Mutating a minibinder against an SRPBCC family protein

The starting design was an 82-residue helical minibinder, modelled with its first and third helices lying against a short helical stretch of its target, an SRPBCC family protein. Every structure and binding change here came from computational prediction, and nothing was measured.

Target: MHTTPSLLAELDALPARWEAHGTLAAPATAVAALLLAVAEGRVGDDNLLVLARASAARQGAMTVVAGARADTYRAEYAGPVEPVEIQVDRARSCLAVQSWYAGVHTVTAGPEGTRVTHAVQRVLPDHPGFADGIAELGLRTRMARDLNKVLAVIADRLGC

Starting binder: SRKKELEKKLDKVQKEIKKWKENPEKLKKALEEFVDAVKEDSDVDSSFKKFVASVLLFAANNVDESDDPVLPDNIISLIKKL

Predicted complex (target, then binder):
């Protein structure tokens, strides 16, 4: 019996503090293939897109390496910056990411296409409850803008 | 105590954050008082000050210019005090 649950299992146990949503007129399988594309190598629009389009991201400066478990990864800058933790669940069409905040992107099929949801469950996971309010300043608005950037990339790639 | 004082100032910051768009000057003042208290507290070490600076920088980067054109610069100025 393991004493450390996976990142996704930890986040599943928590209510979302807030969510951002968007839709695409494309099949969910096509959207998920782009959103959940994570492999060792440089972060970019074809590898960990949600991080590539984060407002604070330094594109091409981060590299994905394999994590300790299947479908887990870390994204690392060159240097002593703490890595971003990542878990992909392709069966559930979701992607968990933990940095200064932790949340889950989920791809859901609907009657007119695909819904993408970014739910945030944690802020400052290494220092819970201390300065959450400060870290949250502007974060909801930024998160919605970042999701729109991600969806715009996917829409362009899929022609929708 | 100094620890209780820091906690009180942090609590005030968090209350003002919830209504910051209504009166951003109250948030600015609360942040300044918190940063000054952290700077002047001889019991906090440099790693805590670096952590506070990092949280403030993260917050400054989250605030878009369309929401408040000066708040990020105000926060960055406070970071320099640490």
């Amino acid at each position: 019996m393991h004493t450390t649950p996976s990142l996704l299992a930890e986040l599943d146990a928590l209510p979302a503090r807030w969510e951002a949503h968007g839709t695409l007129a494309a099949p969910a399988t096509a959207v998920a293939a782009l959103l959940l594309a994570v492999a060792e190598g440089r972060v970019g629009d074809d590898n960990l897109l949600v991080l590539a389009r984060a407002s604070a991201a330094r594109q091409g400066a981060m590299t994905v390496v394999a994590g300790a478990r299947a479908d887990t990864y870390r994204a690392e800058y060159a240097g002593p910056v703490e890595p971003v933790e990542i878990q992909v669940d392709r069966a559930r069409s979701c992607l968990a990411v933990q940095s200064w905040y932790a949340g889950v992107h989920t791809v859901t099929a609907g009657p007119e296409g695909t819904r993408v949801t970014h739910a945030v469950q944690r802020v400052l996971p290494d220092h819970p409850g201390f300065a959450d309010g400060i870290a949250e300043l502007g974060l909801r608005t930024r998160m919605a803008r970042d999701l729109n950037k991600v969806l715009a990339v996917i829409a362009d790639r899929l022609g929708c | 105590s100094r620890k209780k004082e820091l906690e009180k100032k942090l609590d005030k910051v968090q209350k003002e954050i919830k209504k910051w768009k209504e009166n951003p000057e109250k948030l600015k003042k609360a942040l300044e008082e918190f940063v000054d208290a952290v700077k002047e507290d001889s019991d906090v070490d440099s790693s805590f000050k670096k952590f506070v600076a990092s949280v403030l920088l993260f917050a400054a980067n989250n605030v878009d210019e369309s929401d408040d054109p000066v708040l990020p610069d105000n926060i960055i100025s406070l970071i320099k005090k640490l």

The binder's first helix covered target F130, G133, I134 and L137, while its third also reached target W100, Y101 and L139. In the following loop, binder D64 and D67 formed salt bridges with target R145. Each variant was built on the current lead, the best design up to that point, and compared with it. All mutations were in the binder.

L71I changed a fourth-helix leucine that only grazed target L137. The variant scored below the starting design. It had no reliable docked arrangement to inspect, and so light a contact did little to explain the loss.

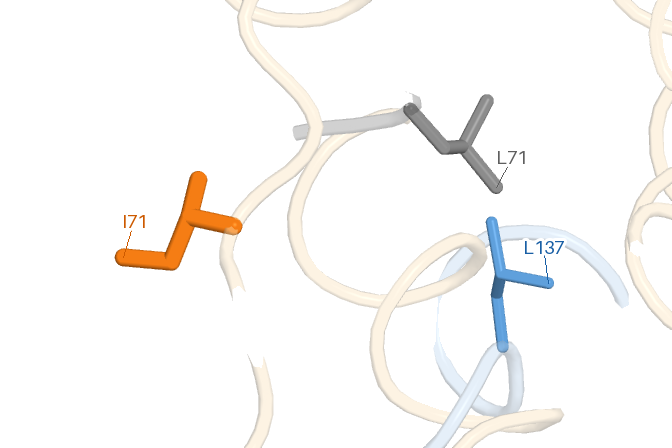
L71I near target L137, overlaid on the earlier pose, with the old side chain gray, the new one orange and the target blue. In every panel, a dashed line is a polar contact in that particular model; only those that persist from model to model count as bonds in the text.

I17R replaced a first-helix isoleucine that rested on target G133 and I134. Predicted affinity fell, and the model could not place the binder with confidence. A long, charged side chain was probably a poor match for this nonpolar spot.

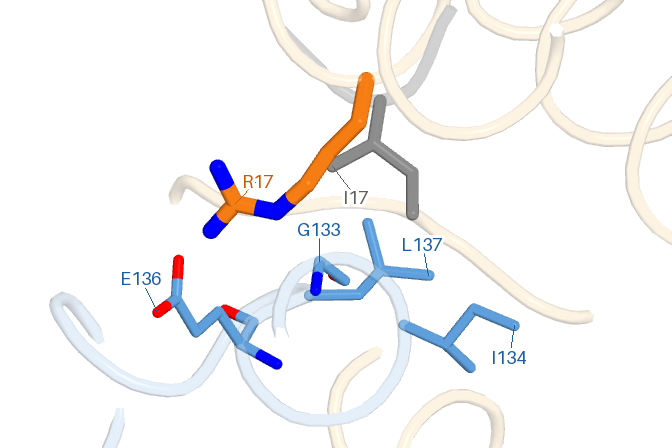
I17R overlaid on the earlier pose, beside target G133, I134, E136 and L137.

F58P altered the third helix, where phenylalanine lay against target W100, Y101, A135 and L139. It underperformed in silico, leaving the binding mode uncertain. Proline both removes the ring and disrupts helical hydrogen bonding, and either could have been responsible.

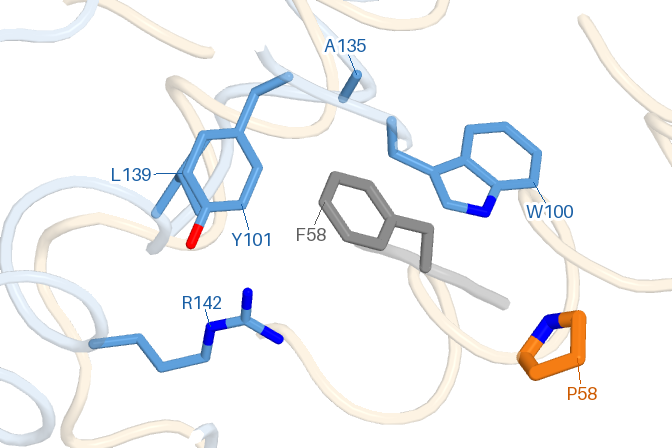
F58P overlaid on the earlier pose, near target W100, Y101, A135 and L139.

I17V/F48L/F58E changed those same two positions plus F48, which touched target F130. This variant scored below the current lead, with no dependable pose. Lost hydrophobic bulk and a charge facing aromatic rings were plausible causes, though their effects could not be separated.

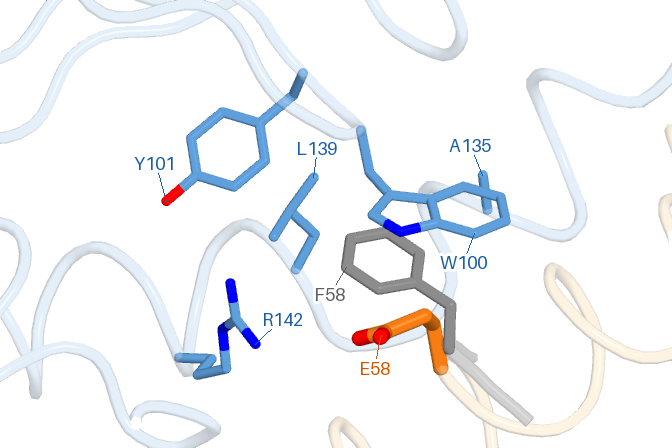
F58E overlaid on the earlier pose, near target W100, Y101 and R142.

S66P sat in the loop between the binder's two salt-bridging aspartates, where serine had no lasting contact with the target. Predicted affinity dropped and the docking became unclear. Proline may have constrained the loop unfavorably, but no contacts confirmed that.

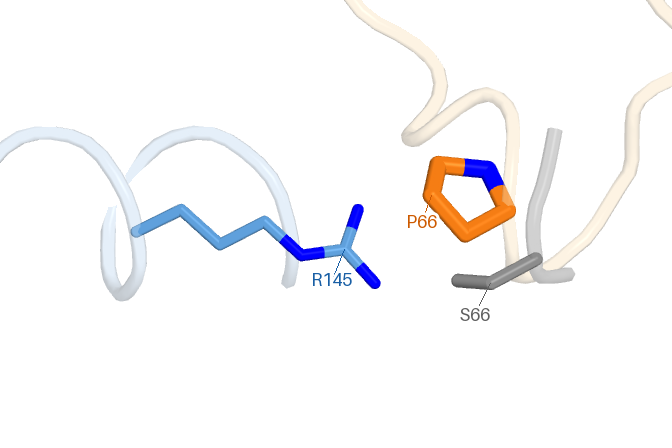
S66P overlaid on the earlier pose, near target R145.

Q14L replaced a first-helix glutamine that hydrogen-bonded to the backbone of target F130. The variant underperformed in silico and gave no trustworthy complex. Leucine's side chain cannot form hydrogen bonds, so it may have left that backbone without a partner.

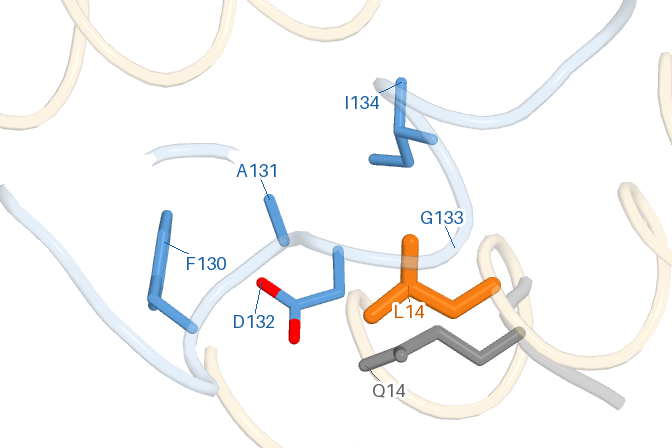
Q14L overlaid on the earlier pose, beside target F130 through I134.

V63M changed a loop valine that leaned on target L137. Predicted affinity rose, and this became the current lead. Methionine kept the contact, while binder I17 now reached L137 too, suggesting that the binder had settled more closely around that leucine.

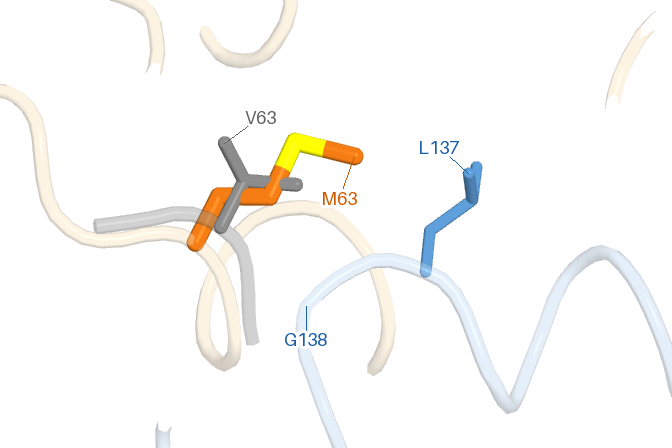
V63M beside target L137 and G138.

F58W/N61D/I75A came next. Binder F58 touched target W100, Y101 and A135, N61 touched target R58 and hydrogen-bonded through backbone to target R142, and I75 brushed target L137. The variant scored far below the current lead and could not be docked convincingly. Tryptophan may have been too bulky, but any of the three mutations could have contributed.

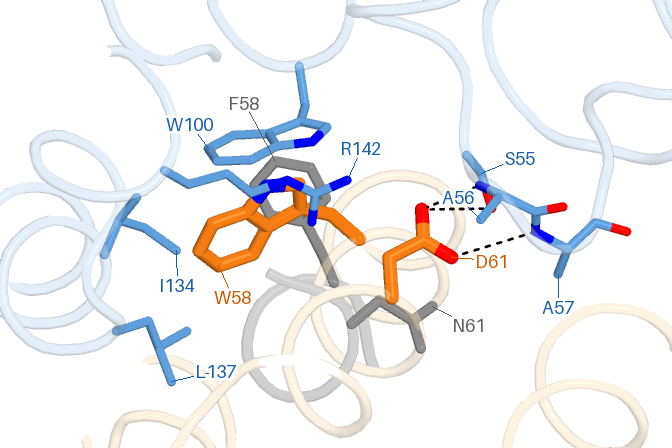
F58W and N61D, with target residues including W100, I134, L137 and R142.

Q14N shortened a glutamine that, in the current lead, only skimmed target G129, A131, D132 and G133. Predicted affinity rose sharply, and the mutation was carried forward alongside V63M. Asparagine made just faint contact with G133 and I134, which did not explain so large a gain. Given the leucine result, a compact polar group may have suited this stretch of backbone.

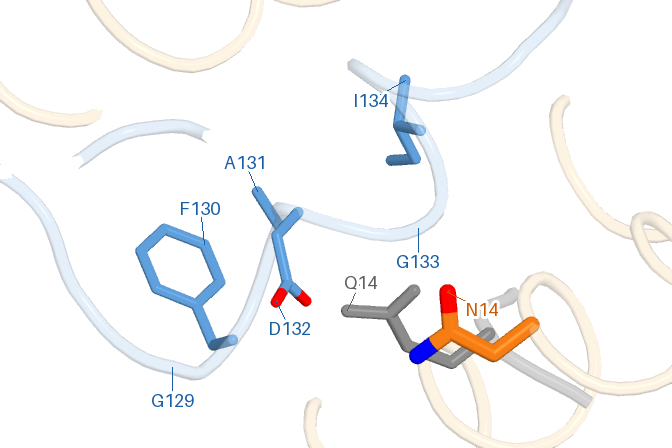
Q14N beside target G129 through I134.

L10W/F48W/L71N changed two residues resting on target F130 and one at the fringe of target L137. It underperformed badly in silico, with no credible pose. Two tryptophans might have crowded F130, although the polar substitution at 71 could also have mattered.

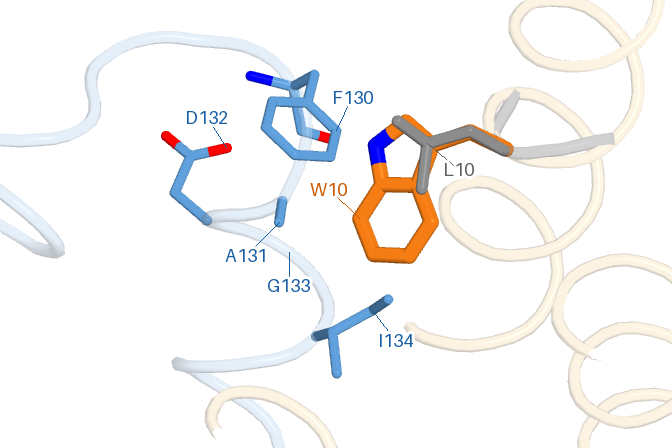
L10W overlaid on the earlier pose, near target F130 through I134.

L31V affected a second-helix leucine with no consistent target contact at that stage. Predicted affinity fell steeply. Valine made no steady contact either, but the binder shifted: V13, L27 and F48 lost target I134, L137 and F130, respectively. New contacts, including hydrogen bonds to the backbone of target G129 and E82, did not compensate. Leucine probably helped support the binder's helical packing.

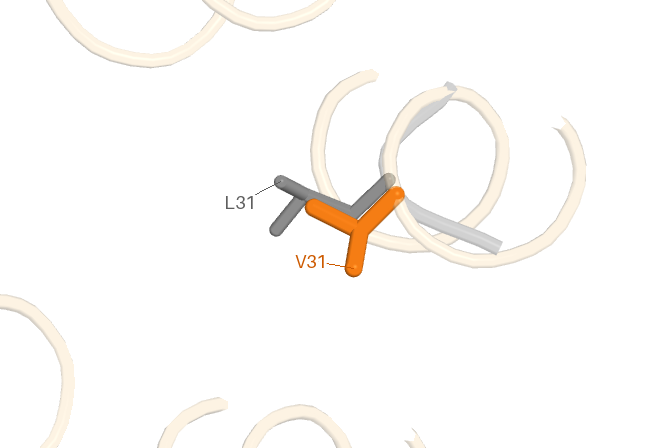
L31V, with the old binder overlaid on the new pose and no target residue close enough to draw.

M63L revisited the loop residue lying on target L137. It scored about level with the current lead, so methionine stayed. Leucine made the same contact, suggesting that either nonpolar side chain could serve here.

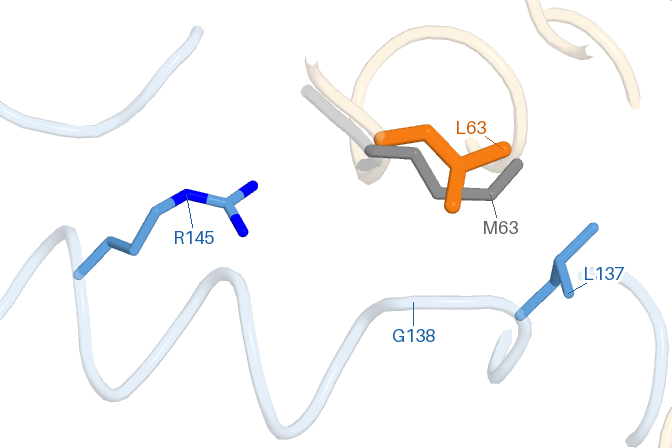
M63L near target L137, G138 and R145.

L71P returned to the fourth-helix leucine at the edge of target L137. The variant scored far below the current lead. Proline made no lasting contact, and the binder moved, with V13, L27 and F51 losing target I134, L137 and F130, respectively, despite new contacts with target Q59 and G138. Since isoleucine had also fared poorly, leucine's shape may have mattered to the binder's own fold.

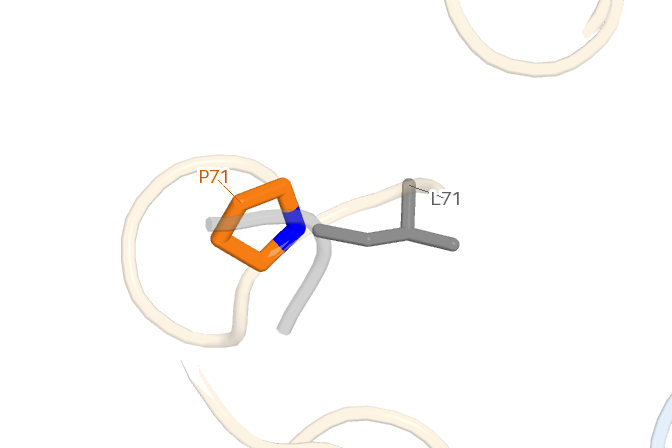
L71P, with the old binder overlaid on the new pose and no target residue near enough to show.

F48Y added a hydroxyl to the third-helix ring that met target F130. Predicted affinity fell. Tyrosine still touched F130, and binder V52 joined it, so the contacts offered no clear explanation. Burying the hydroxyl may have carried a cost.

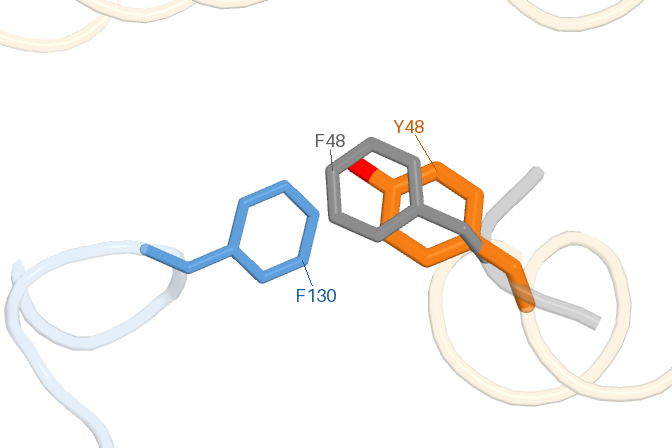
F48Y against target F130.

W20N/S54D/M63V changed first-helix W20 and loop M63, both on target L137, and third-helix S54, on target W100. The combination outperformed the current lead in silico and replaced it. N20 had no steady target contact, while D54 and the restored V63 kept their partners. Binder N14 now touched target F130 and hydrogen-bonded to the backbone of G129 and F130. Meanwhile, binder V13 lost target I134, and N62 lost hydrogen bonds to the backbone of target A135 and L137. Better seating of N14 may have outweighed those losses, but no single mutation could be credited.

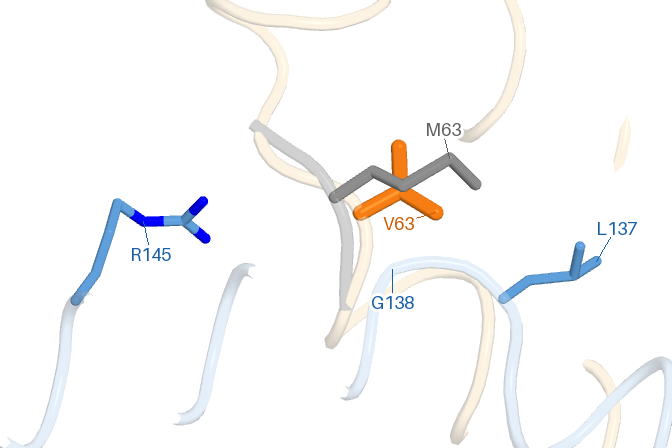
M63V near target L137, G138 and R145.

L31K/L56F/A59V changed three residues that all touched target I134 in the new lead, with L31 and A59 also on target L137. Predicted affinity dropped heavily, and the binder's placement was unresolved. Added charge and bulk could both have disturbed this closely packed, nonpolar patch.

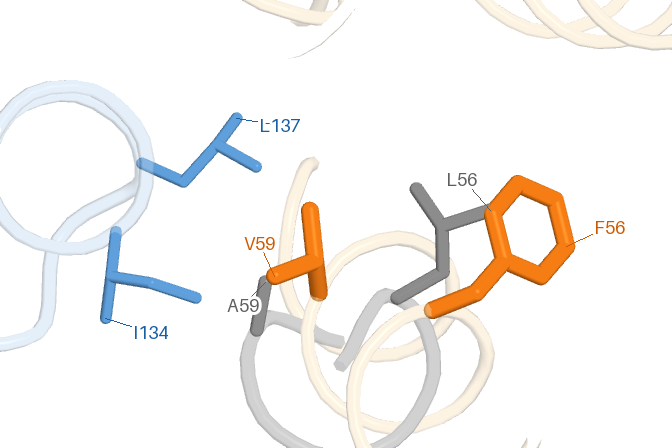
A59V and L56F beside target I134 and L137.

A59V alone changed the third-helix alanine against target I134 and L137. It scored far below the current lead, again without a reliable pose. This mutation was therefore enough for a large predicted loss, probably because there was little room for a branched side chain. The effects of L31K and L56F remained unknown.

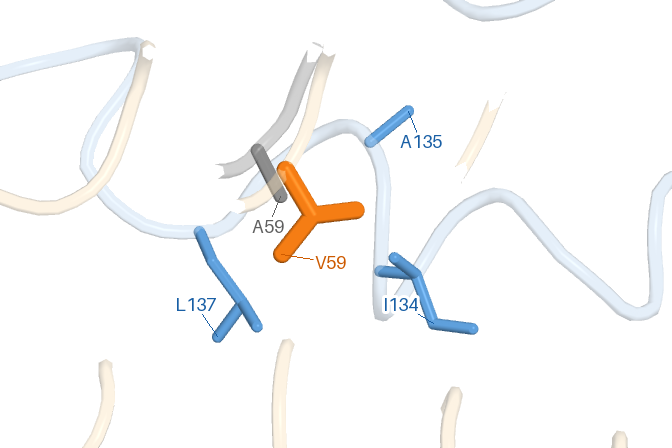
A59V overlaid on the earlier pose, near target I134, A135 and L137.

The best design overall was Q14N/W20N/S54D, with position 63 back at its original valine. It scored far above the starting design, and its interface was predicted with confidence.

Final binder: SRKKELEKKLDKVNKEIKKNKENPEKLKKALEEFVDAVKEDSDVDSSFKKFVADVLLFAANNVDESDDPVLPDNIISLIKKL

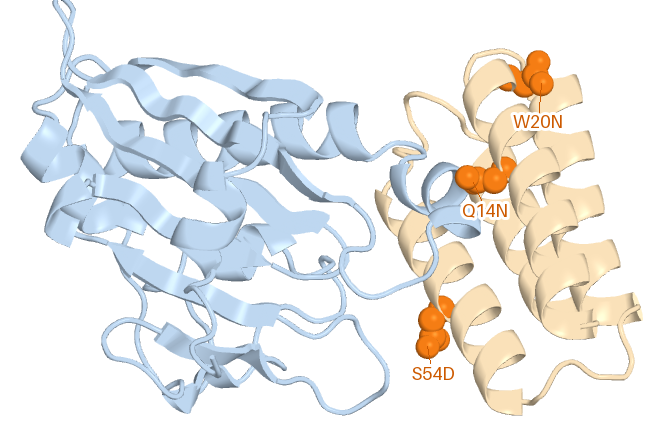
The final complex, with the target pale blue, the binder pale orange and side chains differing from the start as orange spheres.

Overall, the predictions favored close nonpolar packing around target F130, I134 and L137. In the final model, binder L10, F34 and F48 covered F130, while I17, L27, L31, V55, L56 and A59 gathered around I134 and L137. Phenylalanine was preferred to tyrosine at 48, and alanine to valine at 59. F58 lay against target W100 and Y101, and every variant replacing it scored lower. Position 63 accepted valine, leucine or methionine, though methionine beat valine in their direct comparison.

The favored polar residue at 14 was asparagine, which ended up hydrogen-bonded to target D132 and the backbone of G129, F130 and G133. Binder K18 paired with target D132, N62 with R142, and D64 and D67 with R145, although those four positions were never mutated. The predictions argued against a charge at 17, leucine at 14, proline at 58, 66 or 71, and swapping leucine for a beta-branched residue at 31 or 71, even where it had hardly touched the target.